# Designing a minibinder for a DUF1569 protein

The target, a DUF1569 domain-containing protein from Bacteroidota: MSDFLSPNLETFLGKLADLSSDTSPEWGSMNAQQMIEHLSNSMDLSIGELKVELSIPEEKVAGAVAYLHSEKPFPKGFKVNYAPENPSLRNKNLEAAIDELTIKWIAFQEYYANTPDASNLHPVYGELNEAAWLRVHSKHFTHHFLQFNL

The starting 64-residue minibinder: QKLTEKELYEELFKMVNYRTRIERGDLEIEFEELSEEEQENVLDQVDYLMIVASTPEQAKKISI

Co-folded model of the target and the binder:
Amino acid sequence: MSDFLSPNLETFLGKLADLSSDTSPEWGSMNAQQMIEHLSNSMDLSIGELKVELSIPEEKVAGAVAYLHSEKPFPKGFKVNYAPENPSLRNKNLEAAIDELTIKWIAFQEYYANTPDASNLHPVYGELNEAAWLRVHSKHFTHHFLQFNL
Amino acid sequence: QKLTEKELYEELFKMVNYRTRIERGDLEIEFEELSEEEQENVLDQVDYLMIVASTPEQAKKISI
Repeated sequence: MSDFLSPNLETFLGKLADLSSDTSPEWGSMNAQQMIEHLSNSMDLSIGELKVELSIPEEKVAGAVAYLHSEKPFPKGFKVNYAPENPSLRNKNLEAAIDELTIKWIAFQEYYANTPDASNLHPVYGELNEAAWLRVHSKHFTHHFLQFNL
Repeated sequence: QKLTEKELYEELFKMVNYRTRIERGDLEIEFEELSEEEQENVLDQVDYLMIVASTPEQAKKISI
């Protein structure tokens, strides 16, 4: 049995039914809406809608990709040391942020359905195809859902 | 110009341990006084950063 969520909208929305704007994180400094908008940004990244560069040395990418495909979760409590402010919110409320995430997930599905051979750069994992991006989203959503007890 | 693996590990451990103290709200607590779960989280973070970074500066930019 995988310790990571199946990467599909039904699974994610089922978990999100228990999320409220008052839900506090078990670690880190994001509130619930910031976490959802952070996930939406990762959807944009997976279809090339965000301009990014590789953040690690090229020689490290193969090891990072091996980690991605391993059964190890992303580490808890991990965040950038100086996150100088929480990202500004773009949605009116949590419900609107979840609507945005839903739209972004559908856009992800359509993108790779229309361009099945595409790859897009992840700043840590390098150029990833659809299968690898699904692995990223599976681990990434699992990580942040655990962060909020979902 | 490159840190050895040992030197990088030591720098990352200091960085992660300090962040853990801040997150816990107790800057005077020593690593050895953390719970077993907290110690495991520190070591897991260091191990991950050793996989994805070659310098402390690179490690600071890594986010989940």

The binder initially lays its second helix against target Tyr67, Pro75 and Phe78, with further contacts near target Pro57 and Lys60. All structures and binding effects here are predicted, not measured. Every change is made in the binder, and each mutant is built from and compared with the incumbent, the best design so far.

## Helix 2 and its surroundings

Is Ala53Tyr/Ser63Ile predicted to let the binder engage the target more strongly? No, the prediction is much weaker binding, so the starting design stays. Binder Ala53, just beyond helix 2, had hydrogen-bonded through its backbone to target Lys60, while Ser63 had no steady contact. The mutant yields no reliable pose. Tyrosine may crowd the loop, but either change could be responsible.

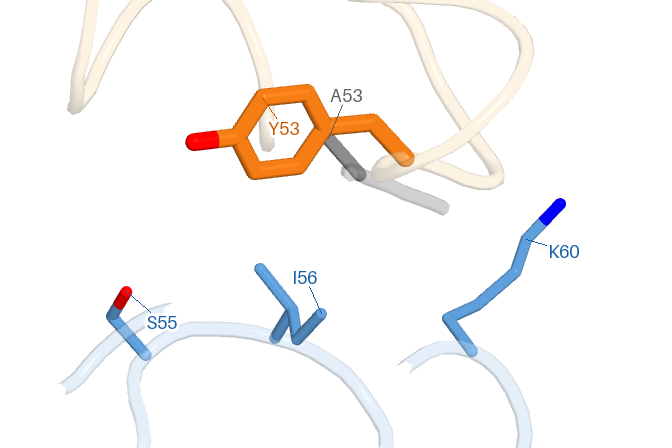
Ala53Tyr near target Ser55, Ile56 and Lys60, with the old side chain gray, the new one orange and target residues blue. In every panel, a dashed line is a polar contact in that particular model; a bond that most other predictions lack is treated as absent in the text.

True or false: Gln45Arg/Tyr48Phe would boost the binder's predicted affinity. True, predicted affinity goes up, and this becomes the incumbent. Binder Phe48 keeps tyrosine's packing against target Tyr67, Pro75 and Phe78, without the hydrogen bond to Tyr125. Binder Arg45 still touches target Phe78 but gives up Pro75 and the bond to the Lys76 backbone. Target Lys76 instead gains a salt bridge from binder Glu37 and a backbone bond from Asn41. A plain ring may suit this hydrophobic patch, though neither change is tested alone.

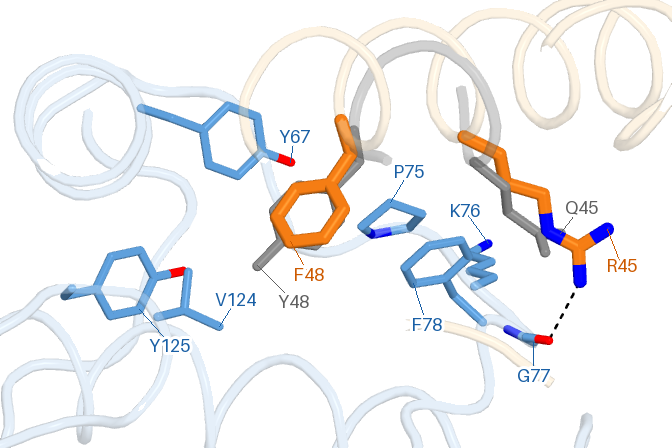
Tyr48Phe and Gln45Arg among target Tyr67, Pro75, Lys76, Phe78 and Tyr125.

Does Arg45Gln/Val52Ile confer better predicted recognition of the target? Yes, modelled recognition improves, and both changes are kept. Restored Gln45 bonds to the target Lys76 backbone again, while binder Asn41 stops doing so. Binder Ile52 rests on target Ile56, as valine did, and its extra carbon may fill the space better. Binder Glu23 also gains a salt bridge with target Lys79.

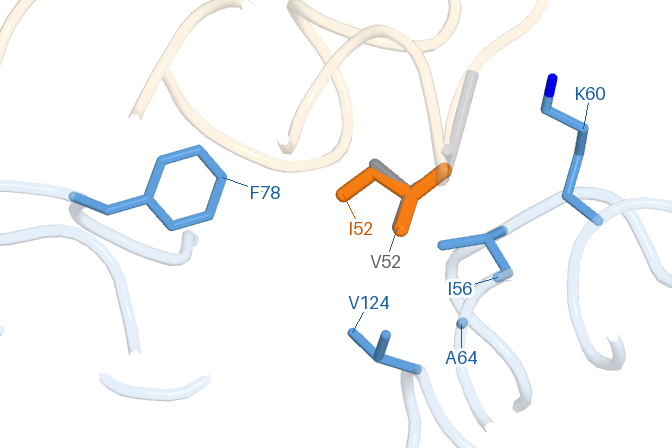
Val52Ile beside target Ile56, Ala64 and Phe78.

Characterise the predicted binding outcome of Leu12Phe/Glu23Asp/Glu28Asp/Val42Ile. Binding is predicted to improve, and the mutant takes over as incumbent. Binder Asp23, in helix 1, preserves the salt bridge with target Lys79 on a shorter side chain. The other changed positions have no steady target contact before or after. Binder Ile62 newly packs against target Phe78, but the contacts do not reveal which change helps.

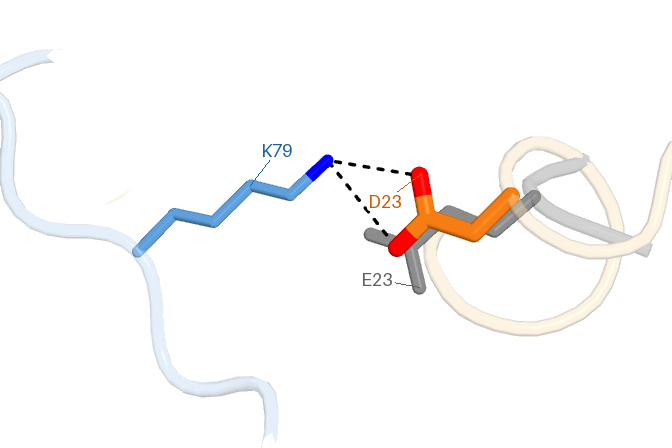
Glu23Asp beside target Lys79.

Is Phe48Tyr/Ile52Val/Ser54Gly/Ser63Asp worth synthesizing for tighter binding? No, it is expected to bind far worse, and the incumbent stands. Binder Tyr48 recovers its bond to target Tyr125, and Val52 meets target Ala64 and Val124 instead of Ile56 and Phe78. Binder Gly54, like serine, only grazes the target. In the tail, Asp63 loses serine's bond to the target Lys79 backbone and most of its contact with Phe78. The salt bridges to target Lys76 and Lys79 also vanish, and the regained hydrogen bond apparently cannot compensate.

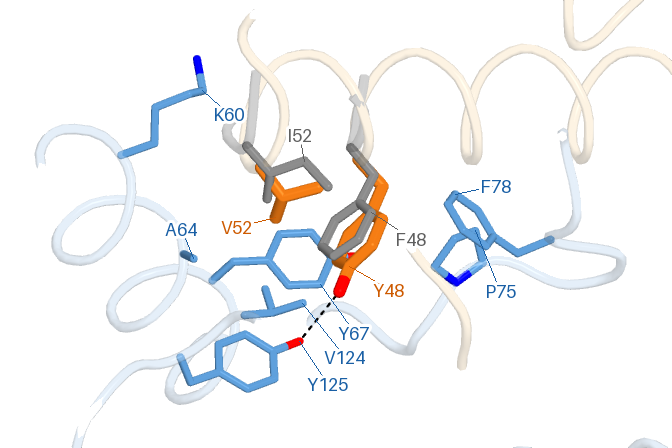
Phe48Tyr and Ile52Val amid target Ala64, Tyr67, Phe78, Val124 and Tyr125.

## Helix 3 and the tail

Sort Asp23Trp/Gln45Asp/Ile62Trp/Ser63Trp by prediction: stronger binder, weaker binder or no change. It is modelled as a much weaker binder and is set aside. The pose shifts. Binder Trp23 exchanges the salt bridge with target Lys79 for packing, and Asp45 touches Pro75 instead of bonding to Lys76. Binder Trp62 still covers target Ile56 and Phe78, but its backbone pairs with Lys79 rather than Asn81, while Trp63 loses serine's hydrogen bond. The large rings may not fit the earlier arrangement.

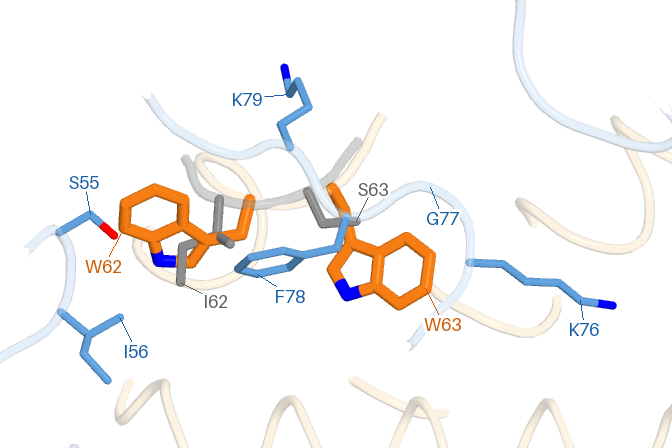
Ile62Trp and Ser63Trp near target Ile56, Phe78 and Lys79, with the old binder laid onto the new pose.

Will Ile62Ala/Ser63Glu strengthen the modelled engagement? No, it is predicted to be far weaker, leaving the incumbent in place. Binder Ile62, in helix 3, had packed against target Ile56 and Phe78 and paired its backbone with Asn81; alanine merely brushes Ser55 and Ile56. Binder Glu63 lies against target Val80, abandoning Phe78 and the Lys79 backbone. Lost hydrophobic bulk and lost hydrogen bonds probably both matter.

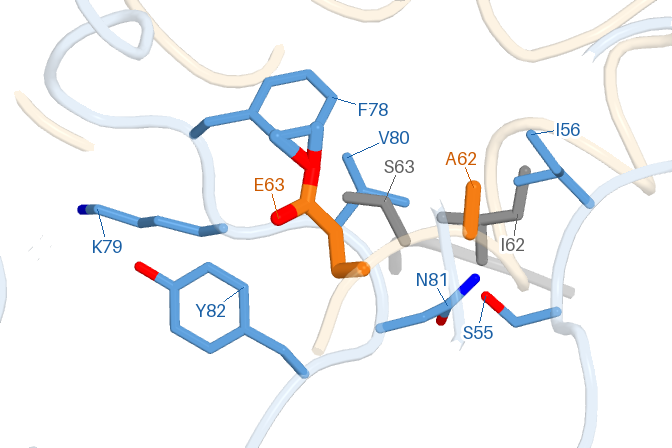
Ile62Ala and Ser63Glu near target Ile56, Phe78, Lys79, Val80 and Asn81.

## Along helix 2 and the following loop

True or false: Met50Leu/Ser54Tyr would raise computed affinity. False; computed affinity falls sharply, and neither change is kept. Binder Leu50 retains the bond to target Lys60, which uses the binder's backbone. Where Ser54 only skimmed that lysine, Tyr54 packs against target Pro57, Glu59 and Lys60. Yet binder Asp23 and Ser63 both let go of target Lys79, suggesting that added contact here disturbs the fit elsewhere.

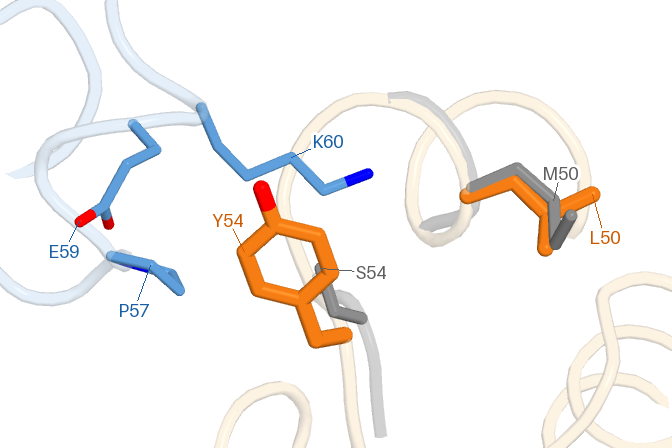
Ser54Tyr and Met50Leu by target Pro57, Glu59 and Lys60.

Does Gln45Arg/Ala53Arg improve predicted recognition? No, the prediction worsens greatly, and the incumbent remains. Binder Gln45 had engaged target Lys76 and Phe78, and Ala53 had lightly touched Lys60; now no dependable pose emerges. Arg45 was tolerated earlier, which casts suspicion on Arg53, a long, positive side chain beside a target lysine. The surrounding sequence differs, however, so this is only an inference.

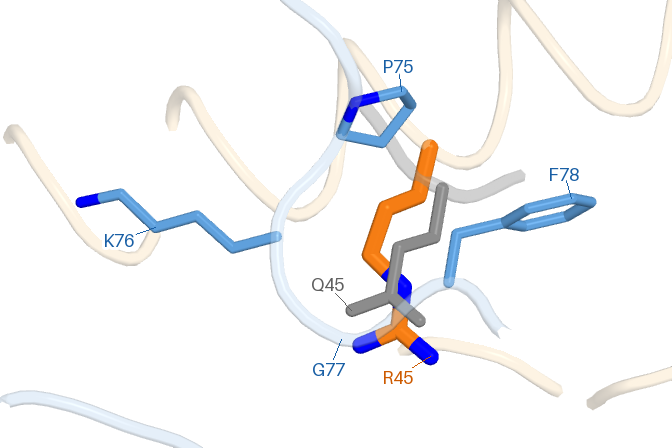
Gln45Arg near target Pro75, Lys76, Gly77 and Phe78.

What binding outcome is expected for Arg19Trp/Asn41Leu? Severely impaired binding is expected, so the mutant is dropped. In helix 1, binder Trp19 loses arginine's faint contact with target Lys79. Binder Leu41 packs against target Lys76 as asparagine did, but Glu37 loses its salt bridge to that lysine, and Ser63 releases target Phe78 and Lys79. A polar residue at 41 may better support the nearby charge pair, though Trp19 could equally be at fault.

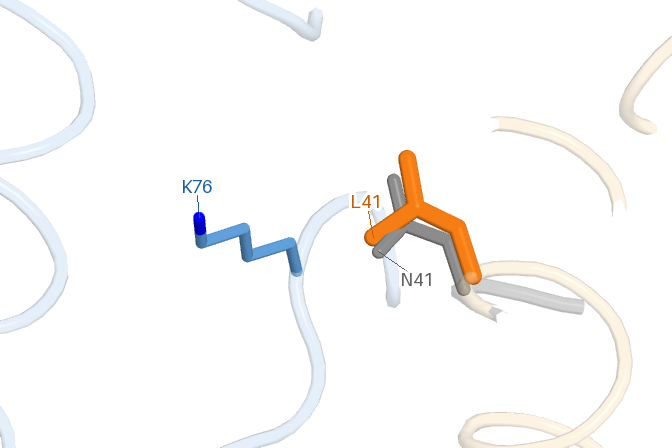
Asn41Leu beside target Lys76.

Would Gln45Gly/Ile51Lys/Ile52Leu/Ala53Leu be worth making in pursuit of tighter binding? No, it is predicted to bind far worse, and the incumbent holds. No trustworthy pose is found. Glycine removes the side chain that bonded to target Lys76 and can destabilize a helix. Lysine brings charge where binder Ile51 met target Tyr67, while the leucines reshape the contact with target Ile56 and Phe78 and add bulk near Lys60. Any of these could contribute.

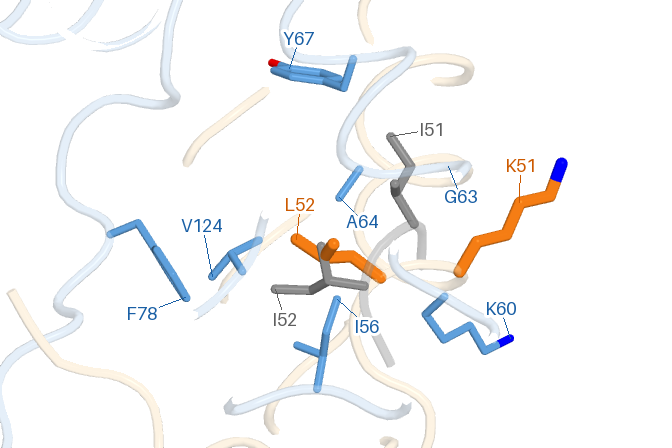
Ile52Leu and Ile51Lys near target Ile56, Ala64, Tyr67 and Phe78.

Is Glu10Lys/Ile52Val modelled as a stronger binder, a weaker binder or no different? It is modelled as much weaker and is not adopted. Binder position 10, in helix 1, has no steady target contact with either charge. Binder Val52 keeps target Ile56 but no longer reaches Phe78, and the bonds from Asp23 and Ser63 to target Lys79 disappear. This supports a role for isoleucine's extra carbon, although the charge reversal could act indirectly.

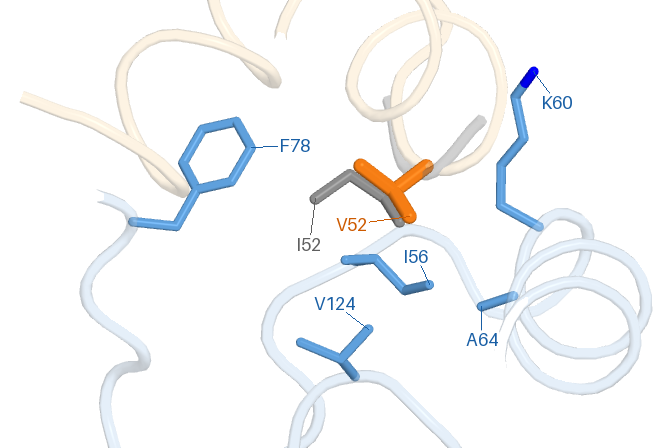
Ile52Val near target Ile56, Ala64 and Phe78.

## Around the rim of the interface

Is Asp23Tyr/Asn41Glu expected to make the binder hold the target more strongly? No, less strongly by prediction, so the incumbent is retained. Binder Tyr23 cannot form aspartate's salt bridge and only grazes target Gly28 and Lys79. Binder Glu41 still packs against target Lys76, with no salt bridge despite its charge. Binder Ile62 also slips off target Ile56 and Phe78. Losing the acid at 23 is a plausible cause.

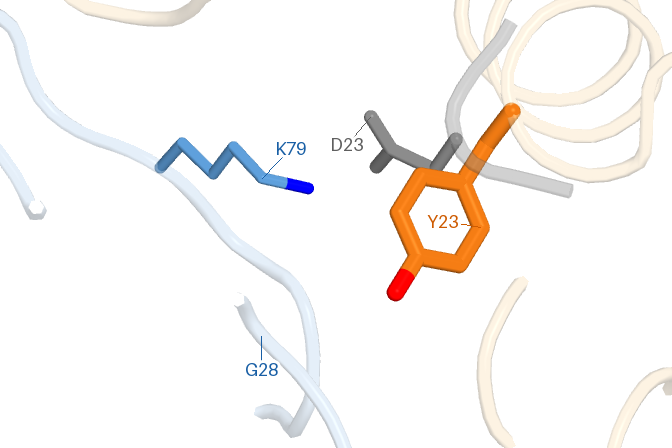
Asp23Tyr near target Gly28 and Lys79.

True or false: Ile51Met/Ile64Leu would increase modelled affinity. False; modelled affinity goes down, and both isoleucines stay. Binder Met51 adds target Gly63 and Ala64 to the existing Tyr67 contact. At the chain's end, however, Leu64 loosens the packing against target Asn81, and binder Ile62 loses Phe78. The tail's losses may outweigh methionine's wider reach.

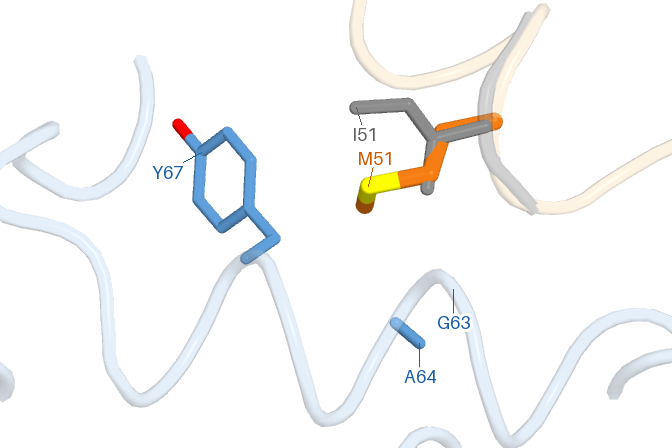
Ile51Met beside target Gly63, Ala64 and Tyr67.

Does Ile51Tyr/Ser54Gln give better computed recognition? No, computed recognition worsens, and the incumbent is unchanged. Binder Tyr51 keeps target Tyr67 and adds a hydrogen bond to Lys72, which also pairs with binder Asp47. Binder Gln54 bonds to target Glu59 and packs against Lys60, which serine hardly touched. These gains do not explain the result, though exposed polar bonds often add little because they compete with water.

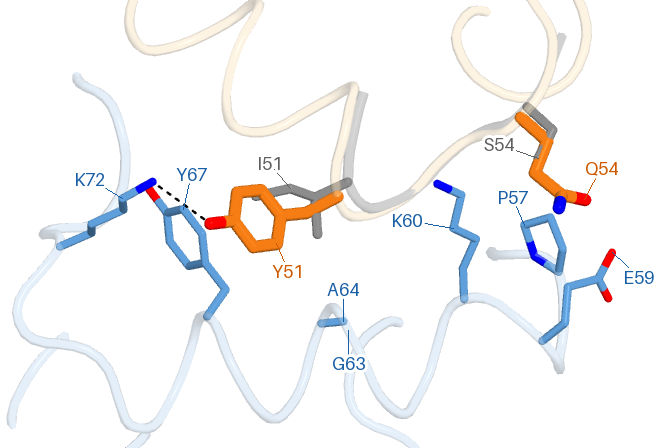
Ile51Tyr and Ser54Gln near target Glu59, Lys60, Tyr67 and Lys72.

Describe the predicted effect of Ser54Thr/Lys61Phe on binding. Binding is predicted to be greatly impaired, and the changes are discarded. Binder Thr54 packs more fully than serine, against target Pro57 and Lys60. Binder Phe61, in helix 3, only brushes target Val80 and loses the backbone bond that Lys61 made to Asn81. Binder Ile62 loses its bond to Asn81 too, and Ser63 releases target Phe78 and Lys79. A displaced tail is a likely explanation.

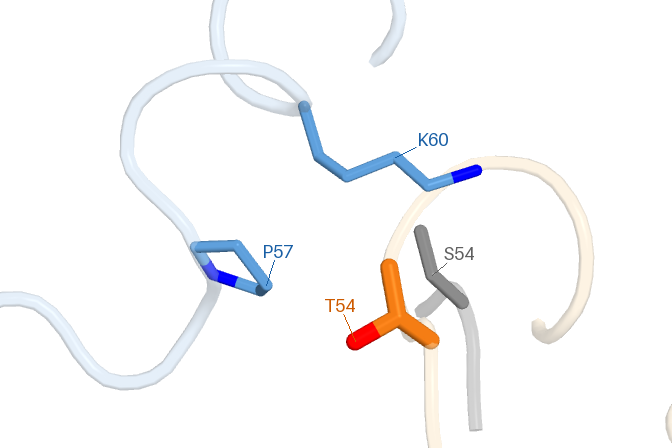
Ser54Thr beside target Pro57 and Lys60.

## What the target wants

The best design carries Leu12Phe/Glu23Asp/Glu28Asp/Val42Ile/Tyr48Phe/Val52Ile and is predicted, with a confident interface, to bind far better than the start.

Its sequence: QKLTEKELYEEFFKMVNYRTRIDRGDLDIEFEELSEEEQENILDQVDFLMIIASTPEQAKKISI

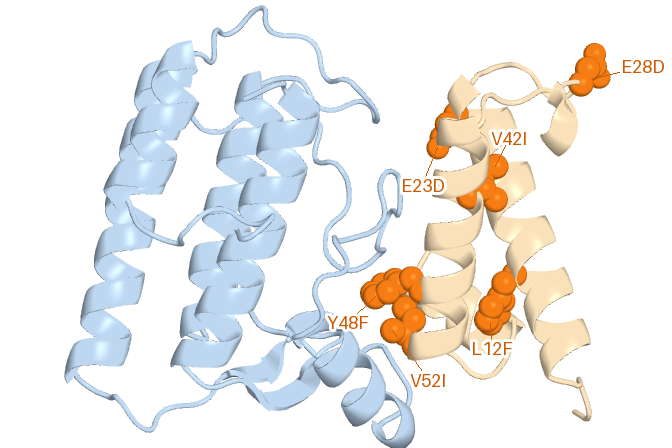
The final complex, with the target pale blue, the binder pale orange and side chains that differ from the start as orange spheres.

The predictions favor a hydrophobic centre built around target Phe78. Binder Phe48 covers it along with Tyr67 and Pro75, Leu49 adds packing, and isoleucines at 52 and 62 span target Ile56 and Phe78. Binder Ile51 rests on target Tyr67.

Around this centre, they favor acids at binder positions 23 and 37 facing target Lys79 and Lys76, and Gln45 bonding to the Lys76 backbone. Binder Ser63 bonds to the target Lys79 backbone, while the backbone of binder residues 60 to 62 holds target Asn81.

They disfavor bulky residues at binder position 53, replacements for Ser54 or Ser63, aromatic rings at 23, and either alanine or tryptophan at 62. Because changes always came in groups, these preferences are inferences. Across the mutants, added contacts at the rim are not enough, and the predictions favor keeping the central packing, salt bridges and tail hydrogen bonds together.